Keep your eye on one tyrosine. It sits in a loop of our target, a C1q domain-containing protein from Dreissena polymorpha, and several helices of a 93-residue minibinder converge on its ring. Every structure and binding outcome here comes from computer prediction, and none from measurement.

Here is the target: MKLQYRFYVTGHLVAFNAHGFYELSNNVNAFPTVIINEGNAYNPSTGHFTAPVNGIYYFTAQICCYLGYAVYFNLEKGSANMSVRARLTATLQLEHTYQSCTSASCSVKLTRNEHVWVLFESQYNTSLIFENCQNALILFTGTLIQEL

And here is the starting binder: SYEEWRLRRFRRTLRALRESLERFLRDEEVWRDEEKVRRLGDSIRDIRNGGNIRDKYRRFRGDPEVRRLMREFNEIADEAERRVERELRRFRR

Backbone model:
Amino acid sequence: MKLQYRFYVTGHLVAFNAHGFYELSNNVNAFPTVIINEGNAYNPSTGHFTAPVNGIYYFTAQICCYLGYAVYFNLEKGSANMSVRARLTATLQLEHTYQSCTSASCSVKLTRNEHVWVLFESQYNTSLIFENCQNALILFTGTLIQEL
Amino acid sequence: SYEEWRLRRFRRTLRALRESLERFLRDEEVWRDEEKVRRLGDSIRDIRNGGNIRDKYRRFRGDPEVRRLMREFNEIADEAERRVERELRRFRR
Repeated sequence: MKLQYRFYVTGHLVAFNAHGFYELSNNVNAFPTVIINEGNAYNPSTGHFTAPVNGIYYFTAQICCYLGYAVYFNLEKGSANMSVRARLTATLQLEHTYQSCTSASCSVKLTRNEHVWVLFESQYNTSLIFENCQNALILFTGTLIQEL
Repeated sequence: SYEEWRLRRFRRTLRALRESLERFLRDEEVWRDEEKVRRLGDSIRDIRNGGNIRDKYRRFRGDPEVRRLMREFNEIADEAERRVERELRRFRR
């Protein structure tokens, strides 16, 4: 029996860090600049993370905005085509007199093939969201904490 | 295309920045609060001196609408900065 072989199959390293602002027509932010993508679970073309295994995962997202606009975004989970959706967490930052960033984080149990994405609320204007590509101000990260 | 999206995005940002500054100029509660006046002045200066808007302008300044919108932003930003200076002097007496 090859216990080490089964170890390699079940012991997944899953982590990603992606940066940048690119709002898709479905209001998902694509975060096109991928810094790490261990396990290849993040797709920058869709902005979706896809759970490769059942497990407990941890996600963080941050969005930054110029003065005078409120920022409201969601972390959601659901199906690949987004026909099934559930809000995991959200953050709202009110209008301010200086540039500001807001973030949201959550731990969540996912089943294999569930997706996670960052979605802007459609009634909030994203015209003042900004990215400085060298400073990593706009980001989406996720890590498998524990395979189940 | 992604480049066309970036150009339209930058136009929207310049319009929104002007609208934001116009709104602040009309909001007299902001001008009665010394901390808010300082933060507004710092914000405008940081936007104008920072690389984000400057690099995008350098990239898209071939577009006539971008040139017009940038001029309009600079005009309202100049007006806002002048008022910030006036109000900060008044706070010092």

That tyrosine is the target's Tyr66, in a site made entirely of loops. The binder's helix 1 runs from the target's Phe21 and Tyr22, past Ser127 and Leu128, to Leu67 and Gly68. Helix 3 meets the target's Tyr98 and Gln99, and helix 4 reaches Tyr66. A script picks mutations in the binder, and each trial is compared with the incumbent, the best design so far.

## Trial 1: the middle of helix 1

According to the prediction, the p.Arg12His+p.Leu17Ile+p.Leu21Arg variant binds far worse than the starting design. In the original, the binder's Leu17 rests against the target's Tyr66 and Leu128, while its Arg12 and Leu21 only graze the target. The variant cannot be placed reliably, so we have no new contacts to read. A charge near the target's greasy Leu67 could hurt, as could reshaping position 17, but we cannot separate them.

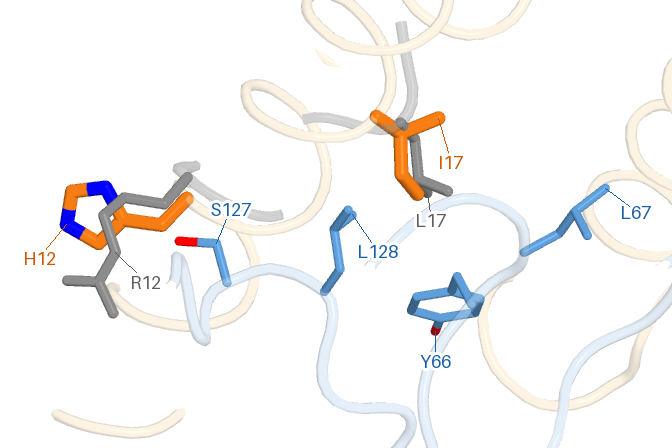
Here p.Leu17Ile and p.Arg12His appear with the target's Tyr66 and Leu128; old side chains are gray, new ones orange and target residues blue. These views use one predicted model apiece and draw its polar contacts as dashes; the text goes by what most predictions agree on, which may be fewer bonds.

## Trial 2: position 5

Introduce p.Trp5Phe and what you get is a decline in predicted binding. The binder's tryptophan spans the target's Phe21, Tyr22 and Glu23, whereas phenylalanine misses Glu23. Contacts gained elsewhere do not compensate, which suggests that this patch rewards the broader ring system.

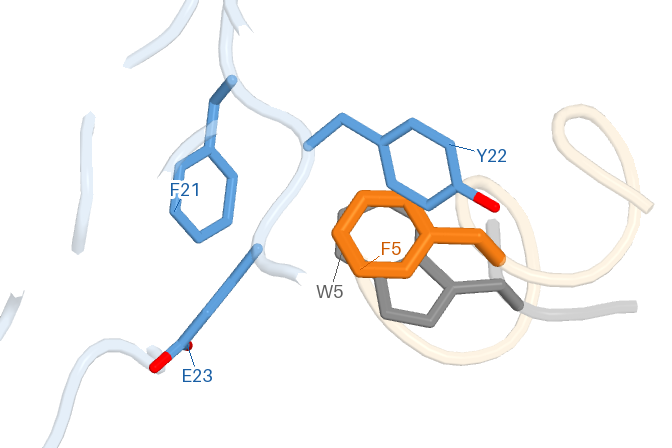
This is p.Trp5Phe beside the target's Phe21, Tyr22 and Glu23.

## Trial 3: positions 9, 17 and 47

Bearing p.Arg9Lys+p.Leu17Ala+p.Ile47Val, the binder is expected to bind much less strongly. The binder's Arg9 hydrogen-bonds to the target backbone at Thr126, Ser127 and Ile129; lysine drops Thr126. Its Ala17 leaves the target's Tyr66 and scarcely reaches Leu128, and its Val47 trades Gln99 for Leu67. The binder's Ile53 also leaves Tyr66. Thinner cover around that ring is a plausible cause, though no mutation is isolated.

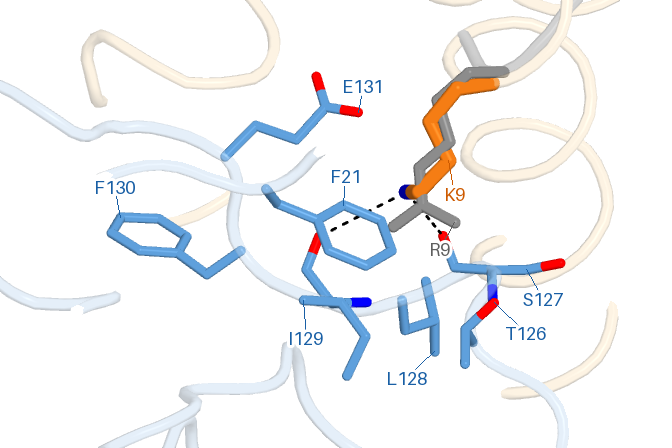
We see p.Arg9Lys with the target's Phe21, Thr126, Ser127 and Ile129.

## Trial 4: positions 16, 36 and 52

After p.Ala16Leu+p.Lys36Met+p.Asn52His, the binder is predicted to bind more loosely. The binder's His52 keeps asparagine's hydrogen bond to the target's Tyr66 and adds contact with Phe130 and Glu131. Its Leu16 and Met36 gain backbone hydrogen bonds to the target's Tyr69 and Thr97, respectively. Yet the binder's Leu17 leaves Leu128 and its Ile53 leaves Tyr66, so the added bulk may disturb the existing fit.

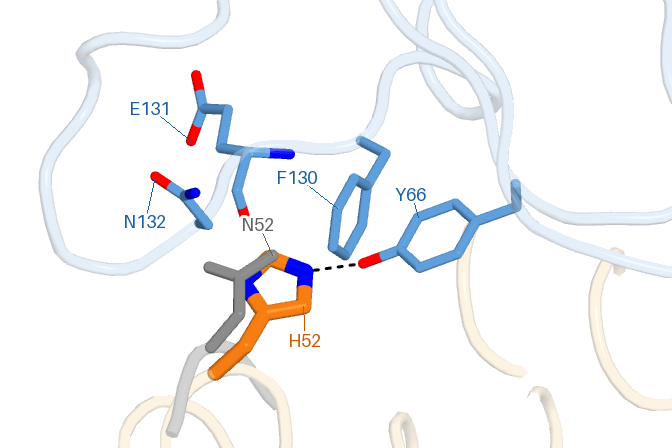
Here is p.Asn52His near the target's Tyr66, Phe130 and Glu131.

## Trial 5: positions 9, 17 and 43

The change is p.Arg9Lys+p.Leu17Gln+p.Ser43Ile, and the predicted hold on the target is far looser. No trustworthy arrangement emerges. Glutamine puts a polar group where the binder's leucine met the target's Tyr66 and Leu128, and isoleucine removes the hydroxyl that could bond to the target's Gln99. Every variant altering position 17 has fared badly, but always with other mutations aboard.

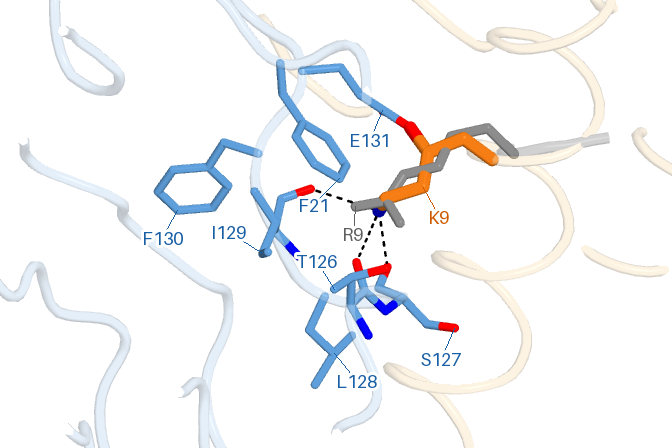
This shows p.Arg9Lys by the target's Phe21 and its Thr126 to Glu131 stretch.

## Trial 6: position 39

According to the prediction, p.Arg39Glu binds better than the incumbent. In helix 3, the binder's arginine only brushes the target's Thr97 and Tyr98. Glutamate settles against both and hydrogen-bonds to Thr97, presumably because a carboxylate makes a good acceptor for the threonine's hydroxyl. We carry this mutation forward.

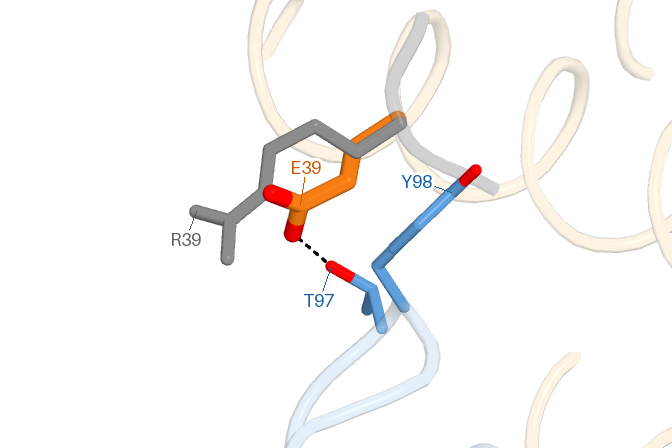
Here is p.Arg39Glu facing the target's Thr97 and Tyr98.

## Trial 7: position 24

Introduce p.Phe24Tyr and you get no real shift in predicted binding. The binder's ring still lies against the target's Leu67, Gly68 and Thr97, and tyrosine adds hydrogen bonds to the backbone of Gly68 and His96. These may merely repay the cost of taking a hydroxyl out of water. Phenylalanine stays.

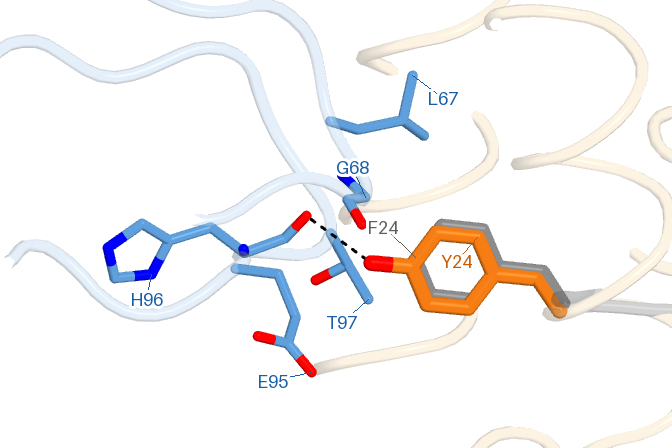
We see p.Phe24Tyr with the target's Leu67, Gly68, His96 and Thr97.

## Trial 8: position 16

Bearing p.Ala16Ile, the binder is predicted to bind much less strongly. Like alanine, isoleucine touches the target's Tyr69 and Leu128, and new hydrogen bonds to Tyr69 appear. But the binder's distant Ile53 loses the target's Tyr66, just as in the variant carrying leucine here. I infer that a bulky residue at 16 shifts how the binder sits.

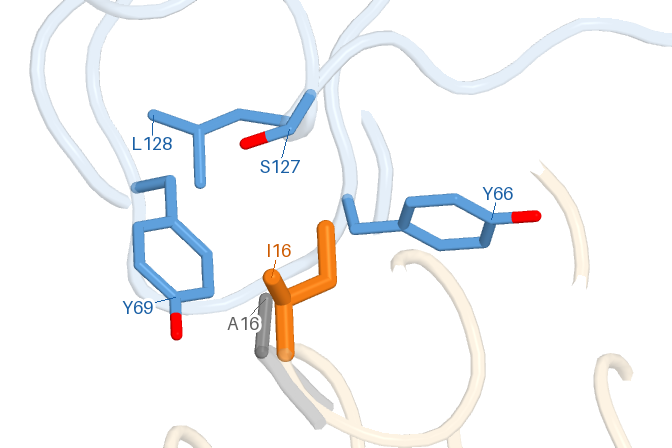
This is p.Ala16Ile beside the target's Tyr69 and Leu128.

## Trial 9: positions 20, 23 and 24

After p.Ser20Ala+p.Arg23Leu+p.Phe24Ala, the binder is expected to bind far more loosely. The binder's Ser20 and Arg23 hydrogen-bond to the target backbone at Leu67 and Gly68, respectively, and their nonpolar replacements cannot. Its Ala24 also gives up the ring's contacts. Together, the mutations appear to release this whole target loop.

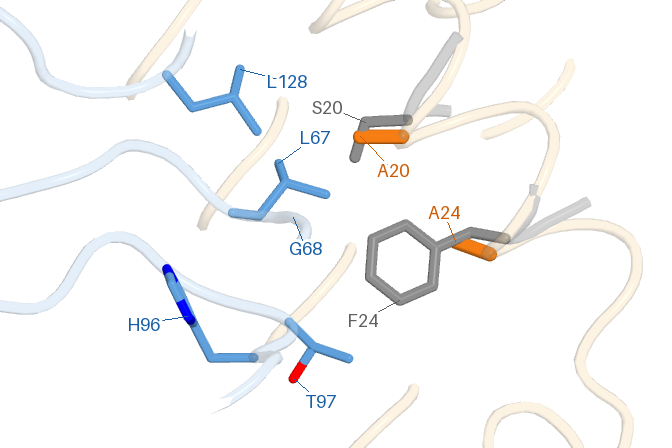
Here are p.Ser20Ala and p.Phe24Ala near the target's Leu67, Gly68 and Thr97.

## Trial 10: positions 23, 24 and 56

The change is p.Arg23Leu+p.Phe24Arg+p.Lys56Gln, and the modelled hold is looser. The binder again loses its bond from position 23 to the target's Gly68, and Gln56 gives up a faint touch on the target's Glu131. Its Arg24 forms a salt bridge with the target's Glu95 but abandons the surface that phenylalanine covered. An exposed ion pair seems insufficient repayment for these combined losses.

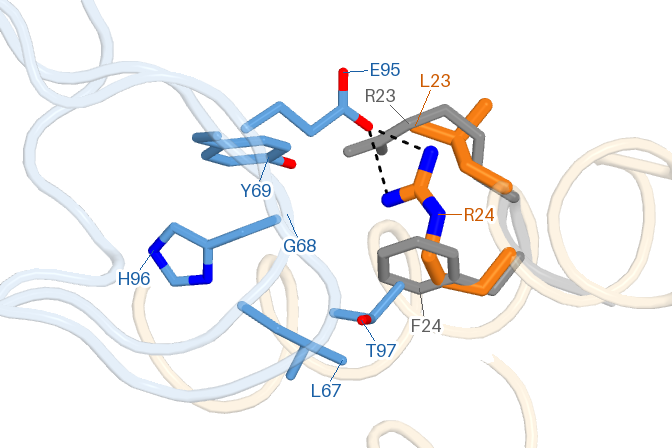
We see p.Phe24Arg and p.Arg23Leu with the target's Leu67, Gly68 and Glu95.

## Trial 11: along helix 3

According to the prediction, p.Lys36Tyr+p.Glu39Met+p.Ser43Ala binds worse than the incumbent. The binder's Tyr36, like lysine, only skims the target's Thr97. Its Met39 loses glutamate's hydrogen bond and close fit there, while its Ala43 keeps the target's Tyr98 but drops the bond to Gln99. Given trial 6, I suspect the loss of glutamate, though this trial cannot prove it.

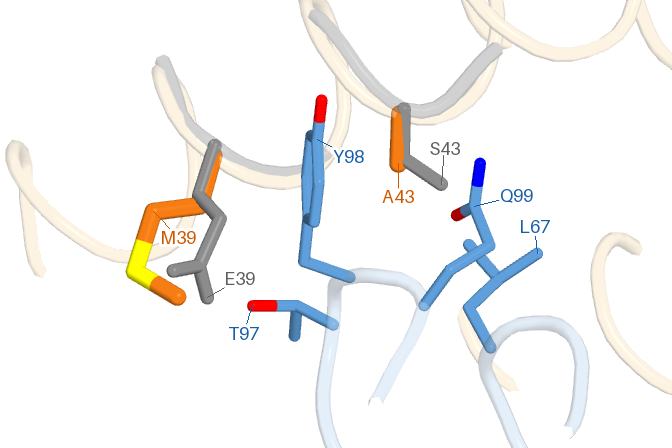
This shows p.Ser43Ala and p.Glu39Met by the target's Thr97, Tyr98 and Gln99.

## Trial 12: positions 9, 51 and 52

Introduce p.Arg9Gln+p.Gly51Pro+p.Asn52Asp and what you get is an improvement in predicted binding. The binder's Gln9 keeps the target's Phe21 and the Thr126 backbone bond, surrendering arginine's other bonds. In helix 4, Pro51 meets the target's Asn132 where glycine had no lasting contact, and Asp52 still bonds to Tyr66 while reaching Phe130. The binder's Tyr2 and Trp5 also gain contacts, with the target's Pro32 and Glu23 respectively. Proline may stiffen its stretch of chain, but the credit belongs to the set, which we carry forward.

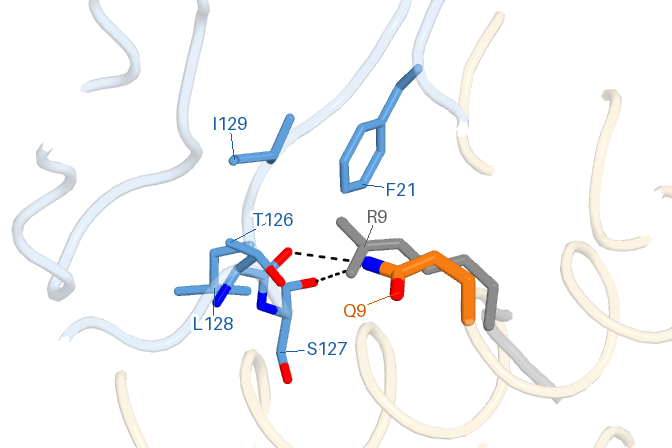
Here is p.Arg9Gln beside the target's Phe21, Thr126 and Ser127.

## Trial 13: positions 20, 43 and 81

Bearing p.Ser20Val+p.Ser43Ala+p.Glu81Gln, the binder is expected to bind more strongly. The binder's Val20 exchanges serine's hydrogen bond for a snug fit against the target's Leu67, Gly68 and Tyr69. Its Ala43 loses a side-chain bond to the target's Gln99 but keeps a backbone one, and position 81, in helix 5, stays off the interface. Valine's nonpolar contact is the likeliest explanation, though it is not tested alone. All three mutations join the incumbent.

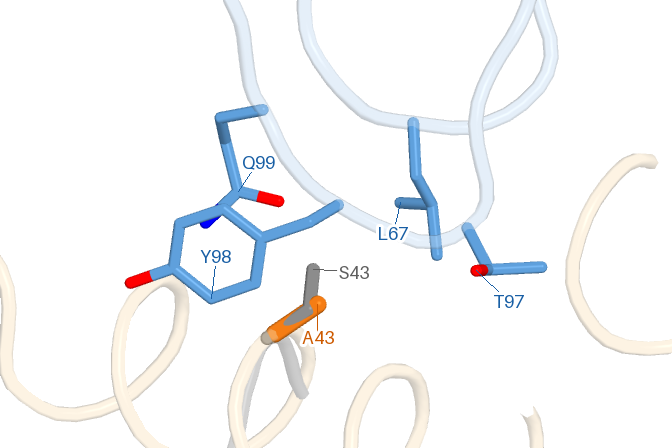
This is p.Ser43Ala with the target's Tyr98 and Gln99.

## Trial 14: position 47

After p.Ile47Val, the binder is predicted to bind about as before. Valine is a carbon shorter yet still meets the target's Tyr66 and Gln99, although the binder's Ala43 loses its backbone bond to Gln99. This makes valine a weaker suspect for the decline in trial 3. We keep isoleucine.

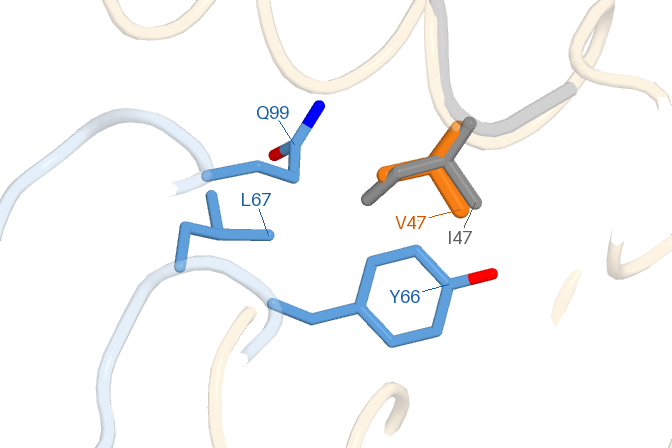
We see p.Ile47Val near the target's Tyr66 and Gln99.

## Trial 15: positions 2, 13 and 52

The change is p.Tyr2Ile+p.Thr13Arg+p.Asp52Phe, and the computed hold is far looser. The binder's Ile2 keeps tyrosine's partners. Its Arg13 swaps threonine's bond to the target's Ser127 backbone for one to Ile129, and forms a salt bridge with Glu131. But the binder's Phe52 cannot hydrogen-bond to the target's Tyr66, and its Leu17 and Ile53 both leave that ring. The larger side chains may be prying open the center of the interface.

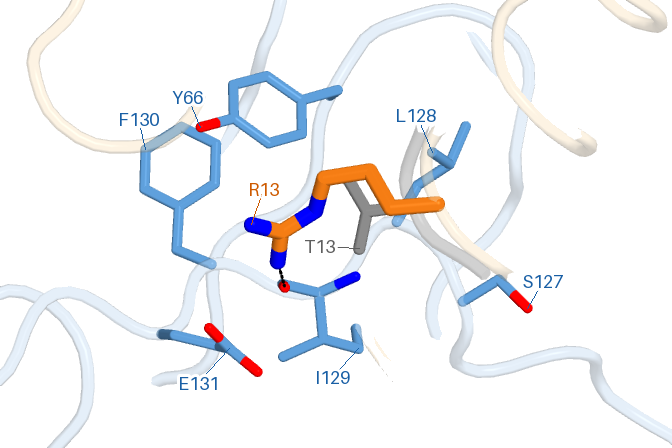
Here is p.Thr13Arg among the target's Tyr66, Ser127, Ile129 and Glu131.

## Trial 16: position 43

According to the prediction, p.Ala43Gly binds much as the incumbent does. Glycine loses alanine's close contact with the target's Tyr98 and the backbone bond to Gln99. Meanwhile the binder's Leu40 and Ile47 reach the target's Leu67, and Leu40 makes a backbone bond with Thr97, so losses and gains may cancel. Alanine stays.

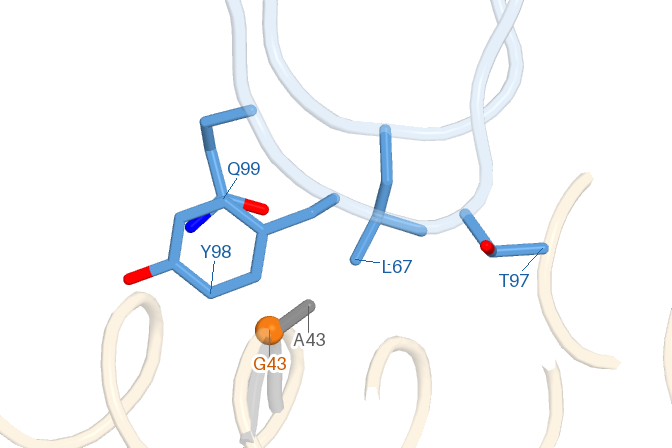
This shows p.Ala43Gly by the target's Leu67, Thr97, Tyr98 and Gln99.

## What the target wants

The best design is that of trial 13, carrying p.Arg9Gln+p.Ser20Val+p.Arg39Glu+p.Ser43Ala+p.Gly51Pro+p.Asn52Asp+p.Glu81Gln. It is predicted to bind far better than the start, with a confidently modelled interface.

Its sequence is: SYEEWRLRQFRRTLRALREVLERFLRDEEVWRDEEKVRELGDAIRDIRNGPDIRDKYRRFRGDPEVRRLMREFNEIADEAQRRVERELRRFRR

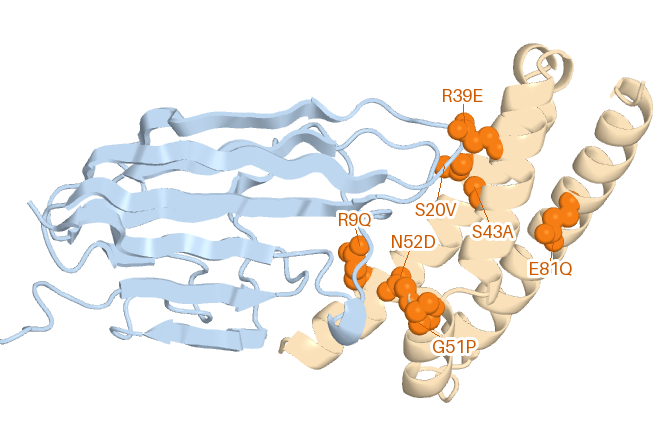
The whole final complex has the target in pale blue, the binder in pale orange and the side chains that differ from the start as orange spheres.

So we return to the target's Tyr66. The predictions favor surrounding it with the binder's Thr13, Leu17, Ile53 and isoleucine or valine at 47, with a hydrogen-bonding partner such as Asp52 beside Pro51.

Along the binder's helix 1, they favor a broad tryptophan at 5 and a small alanine at 16, while glutamine serves at 9. The target's Leu67 to Tyr69 loop suits a binder with Val20, a backbone-bonding Arg23 and an aromatic ring at 24. On helix 3, they favor glutamate at 39 for the target's Thr97 and a small residue at 43, with the binder's Asp42 and Asp46 against the target's Tyr98. Several of these preferences rest on grouped mutations or on contacts alone.

Avoid bulk at 16, be wary of shrinking Leu17 or making it polar, and distrust new hydrogen bonds or salt bridges that come at the cost of contact with the target's Tyr66.